Engineer: An arginine stands at the edge of a largely hydrophobic set of strands on our target, an AAA family ATPase from Eubacteriales, or possibly one domain of it.

The target sequence is: MFFTRRINDERYFESKEFKHYMDMFSLDPKRKINTLSKGMKMKYALTLALSHNAELLIMDEPTSGLDPLSRSQLLNVLNDYMENGGKGVLFSTHITSDLDKIADMLIMIHNGRIVFQEEKDFLLDNYRIIKGDKKLLTENIRQLFLNITETAFGFTGVTRHAARVQSYLPDTITERPPIEDIMLANLGGCGK

The starting minibinder, 63 residues long, is: PSESEKKYWNEETLEKAADTIMKIIVKRFKKAGVDAEPYSEEIKEDVLELLLRIAERQNEEQQ

Modelled complex:
């Protein structure tokens, strides 16, 4: 599914842009759309939207089912599109690595409810992965974590309270979490 | 809850989510110097359709 929205109500088609993106995506302009794969249809729809100078793109799972090269190409095109200013992209995905690469604001929906809506930088600044010796985990310290995984080599936990954890446990390693780890922590953390 | 209560409750929640997302979109365009407020209802409807497709996909996976 692919929606485009022109906010300035301008009617515009740029043939140079159409040819440029058709060449970039290796699309044959002489082929009928119904002969295209799902991934080729998505690339074609994006080409048309960009040629009409759309200001808002709304996409459902735009990278799903794409080979790695096509996925990288699509994400690069979306990045370039957003760098021009006055342009916006809204998309859904189950592929969290895409969010790590191009999203700047994240809205997590679970069971029909918004779990959080935050700028990616805010999430990355406020969540930390902390790793250390599991002998250091007291009950009071465990409560500072959204989740904890223990192995034979130690523990790994996700927290929003890294400064407090570090004041109690200065000999730990602190890392910035991938978006996937932040999401999983918000789904399961309260149950621990 | 029954299937009808579950479906109704999810639709109300998705409408609220669409309204919230629409407001975020309009606010971010305003920061970029673009007044998208006149298009708020159209943007909200597009977002709601996206959310409904996501919900339908989730129901299919549960079967």
């Amino acid at each position: 599914m692919f929606f485009t929205r022109r906010i300035n109500d301008e009617r515009y088609f740029e043939s140079k842009e159409f040819k440029h993106y058709m060449d970039m995506f290796s699309l044959d302009p002489k082929r009928k759309i119904n002969t295209l794969s799902k991934g080729m249809k998505m690339k074609y729809a994006l080409t048309l939207a960009l040629s009409h100078n759309a200001e808002l793109l709304i996409m459902d799972e735009p990278t799903s089912g794409l080979d790695p090269l096509s996925r990288s190409q699509l994400l690069n095109v979306l990045n370039d599109y957003m760098e021009n200013g006055g342009k916006g992209v809204l998309f859904s995905t189950h592929i969290t690595s895409d969010l790590d690469k191009i999203a700047d604001m994240l809205i997590m929906i679970h069971n029909g409810r918004i779990v959080f809506q935050e700028e990616k930088d805010f999430l990355l600044d406020n969540y930390r992965i902390i790793k250390g010796d599991k002998k250091l985990l007291t009950e009071n310290i465990r409560q500072l974590f959204l989740n904890i995984t223990e192995t034979a080599f130690g523990f790994t936990g996700v927290t929003r309270h890294a400064a407090r954890v570090q004041s109690y446990l200065p000999d730990t390693i602190t890392e910035r979490p991938p978006i996937e780890d932040i999401m999983l922590a918000n789904l399961g953390g309260c149950g621990k | 809850p029954s299937e009808s209560e579950k479906k109704y409750w999810n639709e109300e929640t998705l409408e609220k989510a669409a309204d919230t997302i629409m407001k975020i979109i309009v606010k971010r365009f305003k920061k970029a110097g673009v007044d998208a407020e006149p298009y708020s209802e159209e943007i909200k409807e597009d977002v709601l359709e996206l959310l409904l497709r996501i919900a339908e996909r989730q129901n299919e996976e549960q079967q």

How do they meet?

Analyst: The binder lays two helices and their connecting loop across those strands, and its E42 and D46 form salt bridges with that arginine, target R5. Every structure and effect on binding here is computed from a model's assessment of the interface, and none is measured. Each design is compared with the template, the best design so far.

Engineer: What does Y39E do? In the binder's loop, Y39 rests against target I7 and hydrogen-bonds to its backbone.

Analyst: The design ranks about level with the template and is not kept. E39 still meets I7, but the hydrogen bond goes, as does binder E42's salt bridge. Binder Q58 gains a hydrogen bond to the backbone of target I109, which may compensate.

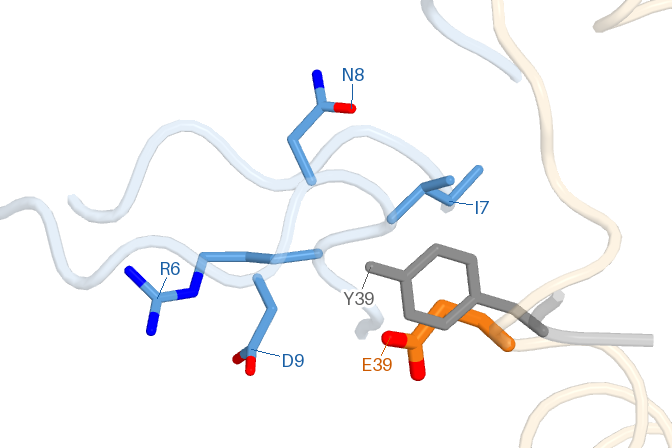
Y39E near target R6, I7, N8 and D9, with the old side chain gray, the new one orange and target residues blue. Here and below, any dashes link polar atoms that lie close in one sampled model; only those that persist from model to model count as bonds in the text.

Engineer: What about E42S with E49K, in the second helix? E42 pairs with target R5, and E49 lies against target F3.

Analyst: The ranking hardly moves, so the template stays. S42 only grazes R5, and K49 has no lasting contact. Both glutamates therefore seem dispensable.

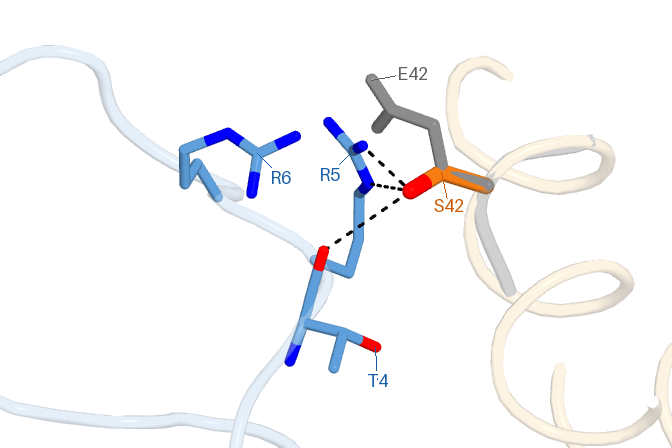
E42S beside target T4, R5 and R6.

Engineer: And E49A alone, shortening the side chain that meets target F3?

Analyst: It ranks about the same and is set aside. Alanine still reaches F3, and binder L14 picks up target G112. This position appears to need no particular charge.

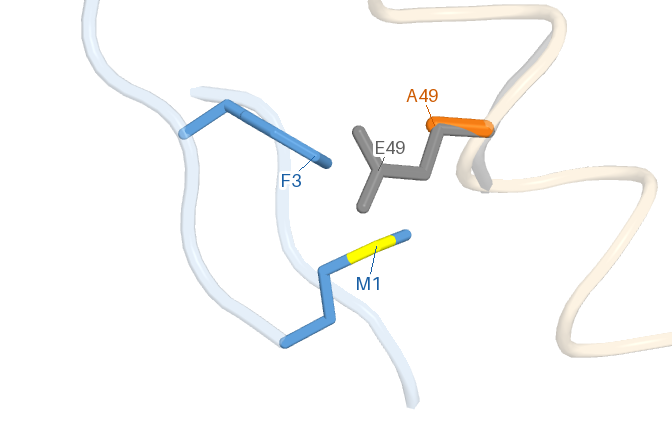
E49A with target M1 and F3.

Engineer: Next door, binder L50 sits against target I58, D60 and L90. How does L50N fare?

Analyst: It ranks lower and is dropped. The binder has no reliably predicted placement, so new contacts cannot be read. Probably a polar amide is costly to bury beside I58 and L90, where it gives up water without finding good partners.

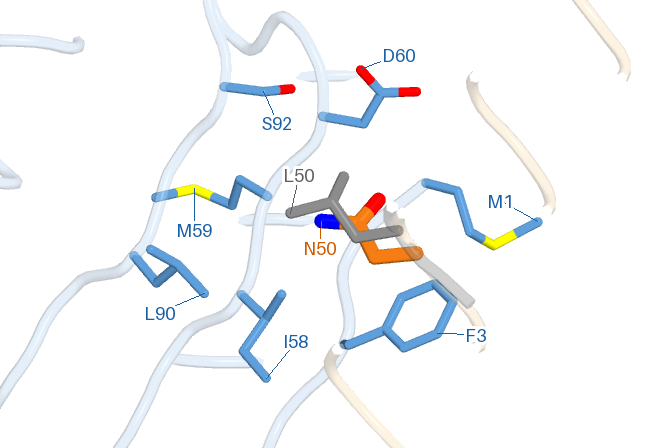
L50N among target F3, I58, D60, L90 and S92.

Engineer: In the first helix, T13 brushes target G112 and R113, while T20 leans on target I114. What comes of T13Q with T20E?

Analyst: The pair roughly ties with the template, which stays. Q13 settles against G112, and E20 keeps I114. The second helix gains contacts, while binder I21 and I25 lose target L90 and L56 respectively. The mutations could each be neutral or could offset one another.

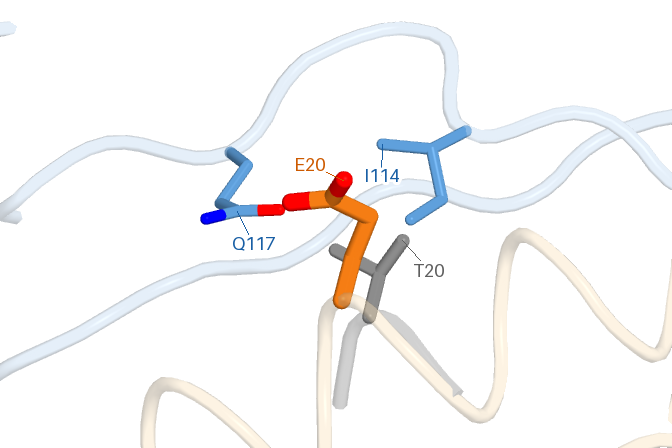
T20E next to target I114 and Q117.

Engineer: L51, in the second helix, only skims target I109. What happens with L51Y?

Analyst: There is no real change in rank, and leucine stays. The tyrosine rests on I109, which binder I54 and Q58 now also reach, but the first helix loses contacts with target L90, I114 and Q117. The larger ring may trade one helix's fit for the other's.

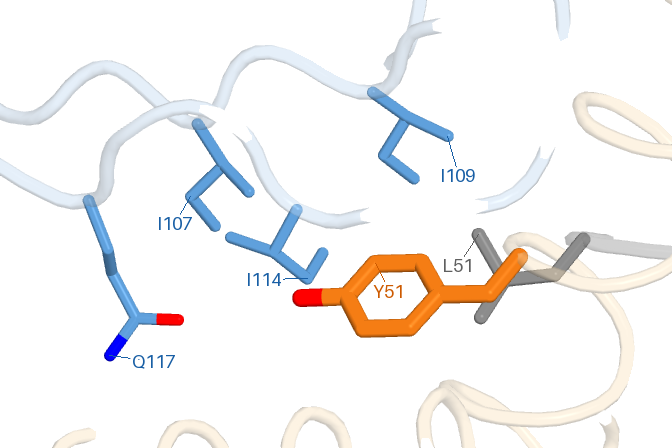
L51Y with target I107, I109, I114 and Q117.

Engineer: Suppose T13Q comes with L50I. The threonine lightly touches target G112 and R113, and the leucine meets target I58, D60 and L90.

Analyst: This design ranks higher and becomes the template. Q13 lies along R113, while I50 keeps I58 and D60 and exchanges L90 for target F3 and M59. Binder L14, D46 and L51 gain contacts, and E42 loses its salt bridge. Glutamine's longer reach may help, but this comparison cannot separate the two mutations.

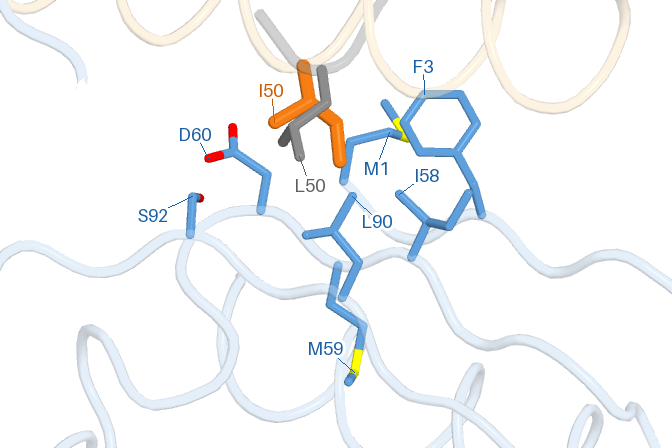
L50I amid target F3, I58, M59, D60 and L90.

Engineer: How about I21M? In the first helix, I21 nestles against target L90 and I107.

Analyst: It ranks far lower, so isoleucine remains. Methionine touches the same residues, binder I50 loses target M59, and E42 regains its salt bridge. Those contacts do not explain so large a fall. Perhaps the compact, branched isoleucine fits better than a long, flexible chain.

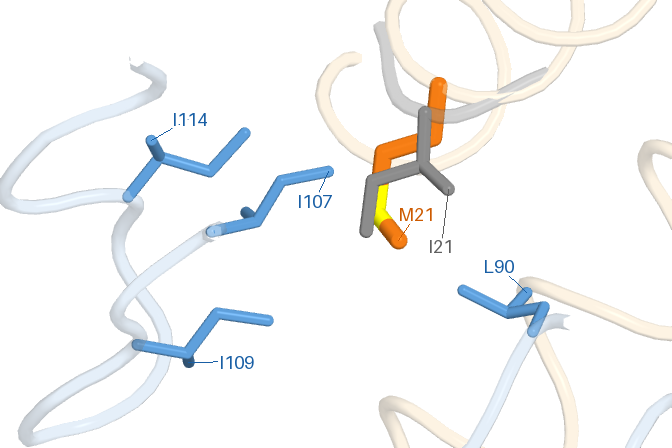
I21M facing target L90, I107, I109 and I114.

Engineer: Late in the second helix, N59 has no consistent contact with the target. What does N59Q give?

Analyst: An essentially unchanged rank, and it is not carried forward. Glutamine finds no partner either, as might be expected of a similar amide away from the interface.

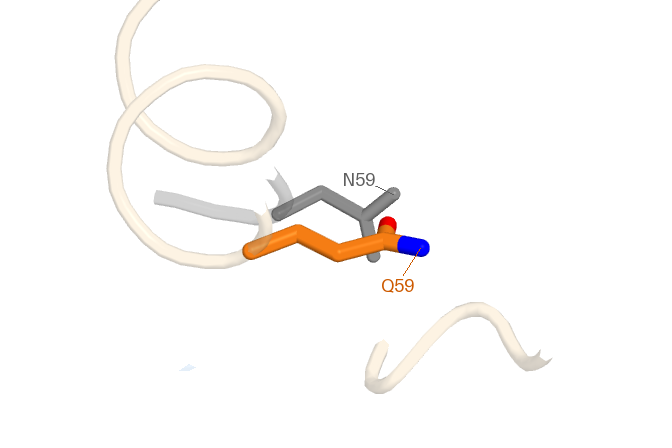
N59Q, with no target residue close enough to draw.

Engineer: Its neighbour Q58 hydrogen-bonds to the target backbone at I109 and N111. Where does Q58E land?

Analyst: Lower than the template, which keeps Q58. E58 merely brushes target H110 and N111, and binder I50, L51 and I54 each lose some packing. Glutamine can donate hydrogen bonds to backbone carbonyls and charged glutamate cannot, which likely loosens this end of the helix.

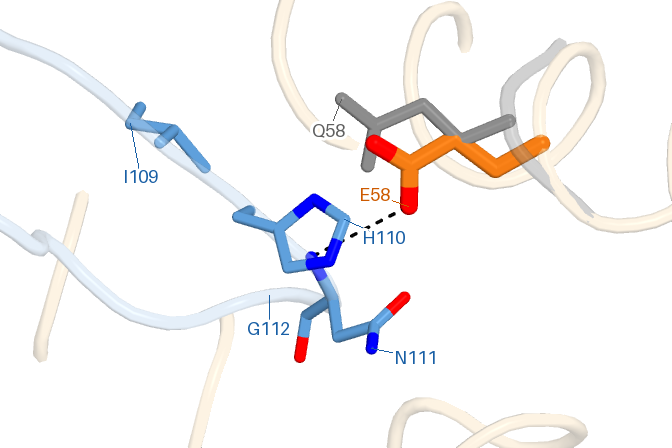
Q58E beside target I109, H110, N111 and G112.

Engineer: In the binder's loop, D35 makes only glancing contact with target I7. What about D35E?

Analyst: That design ranks lower and is discarded. E35 touches I7 just as faintly. Farther away, contacts around target G112 rearrange, and binder I21 loses target I107. The local contacts offer no explanation, though the shorter aspartate may suit the loop's shape.

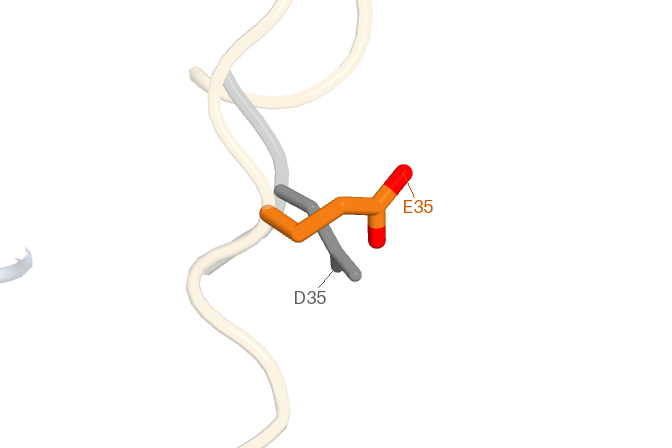
D35E, with no target residue within drawing range.

Engineer: E60K reverses a charge in the second helix, where E60 has no stable target contact. How does it compare?

Analyst: It ranks higher, and K60 joins the template. The lysine has no stable target contact either, so contacts cannot account for the gain. A longer-range electrostatic effect or a change within the helix is possible.

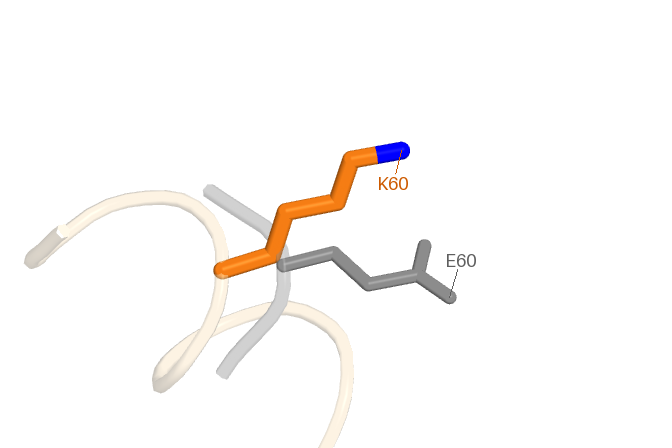
E60K, without any target residue near enough to show.

Engineer: D46, in the same helix, forms a salt bridge with target R5 and touches target F3 and I58. What follows from D46W?

Analyst: The design ranks lower, and aspartate is retained. Tryptophan spreads over target F3, T4, R5 and I58, and binder Y39 also reaches R5, but the salt bridge is gone. The added surface apparently cannot replace that charge pairing.

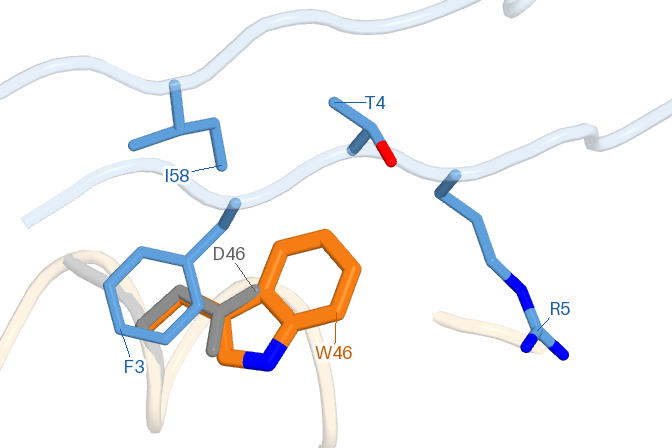
D46W against target F3, T4, R5 and I58.

Engineer: In the first helix, A17 sits on target I114. What is the effect of A17L?

Analyst: It ranks far lower, leaving the template as it is. The prediction gives no dependable arrangement for the complex. A likely reading is that the helix passes too close to the target here to accommodate leucine.

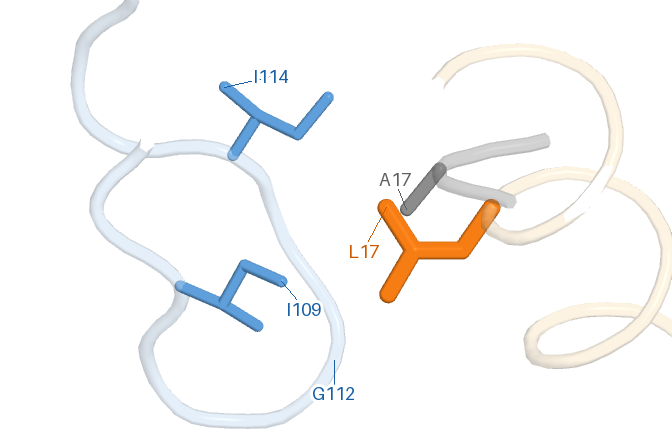
A17L near target I109, G112 and I114.

Engineer: And I50L, restoring the starting residue? Binder I50 contacts target F3, I58, M59 and D60.

Analyst: Leucine ranks higher and is adopted. It keeps I58 and D60, gives up F3 and M59, and recovers target L90, although binder I21 loses L90. With asparagine and isoleucine both ranking below it, the site seems to favor leucine's shape as well as its hydrophobicity. That points to T13Q for the earlier paired gain, though T13Q never appears as a lone mutation and brings no gain alongside T20E.

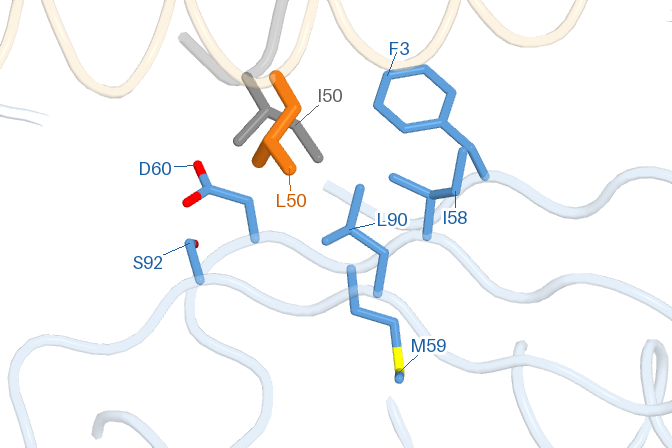
I50L among target F3, I58, M59, D60 and L90.

Engineer: Which design is best overall?

Analyst: The one carrying T13Q and E60K, with leucine back at position 50. It ranks far higher than the start, and its interface is confidently predicted.

Its sequence is: PSESEKKYWNEEQLEKAADTIMKIIVKRFKKAGVDAEPYSEEIKEDVLELLLRIAERQNKEQQ

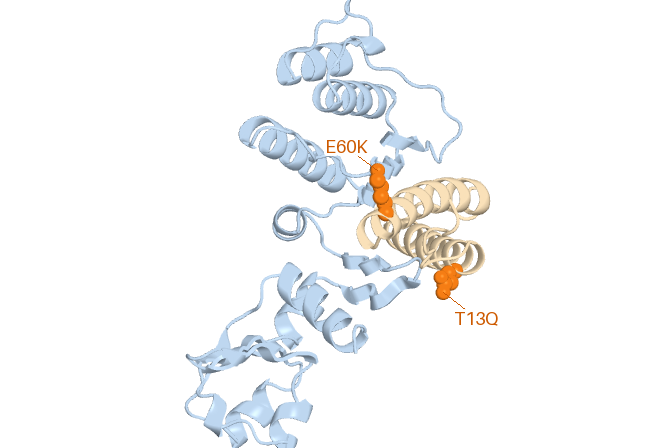
The whole final complex, with the target pale blue, the binder pale orange and the T13Q and E60K side chains as orange spheres.

Engineer: What does this target want from a binder?

Analyst: The predictions favor a closely fitted hydrophobic face: a small A17 against target I114, a branched I21 on target I107, and L50 over target I58 and L90. Around it they favor specific polar partners, an acidic D46 for target R5 and the Q58 amide for the target backbone at I109 and N111. Binder F29's packing and the salt bridges from binder R28, R53 and R57 also feature in the modelled interface, but no mutation tests them.

The predictions also prefer K60, D35 over glutamate, and probably Q13, for less clear reasons, while binder positions 39, 42, 49, 51 and 59 tolerate the substitutions tried. They argue against bulk at 17, methionine at 21, a polar or beta-branched residue at 50, an acid at 58, and trading the salt bridge at 46 for a large aromatic ring.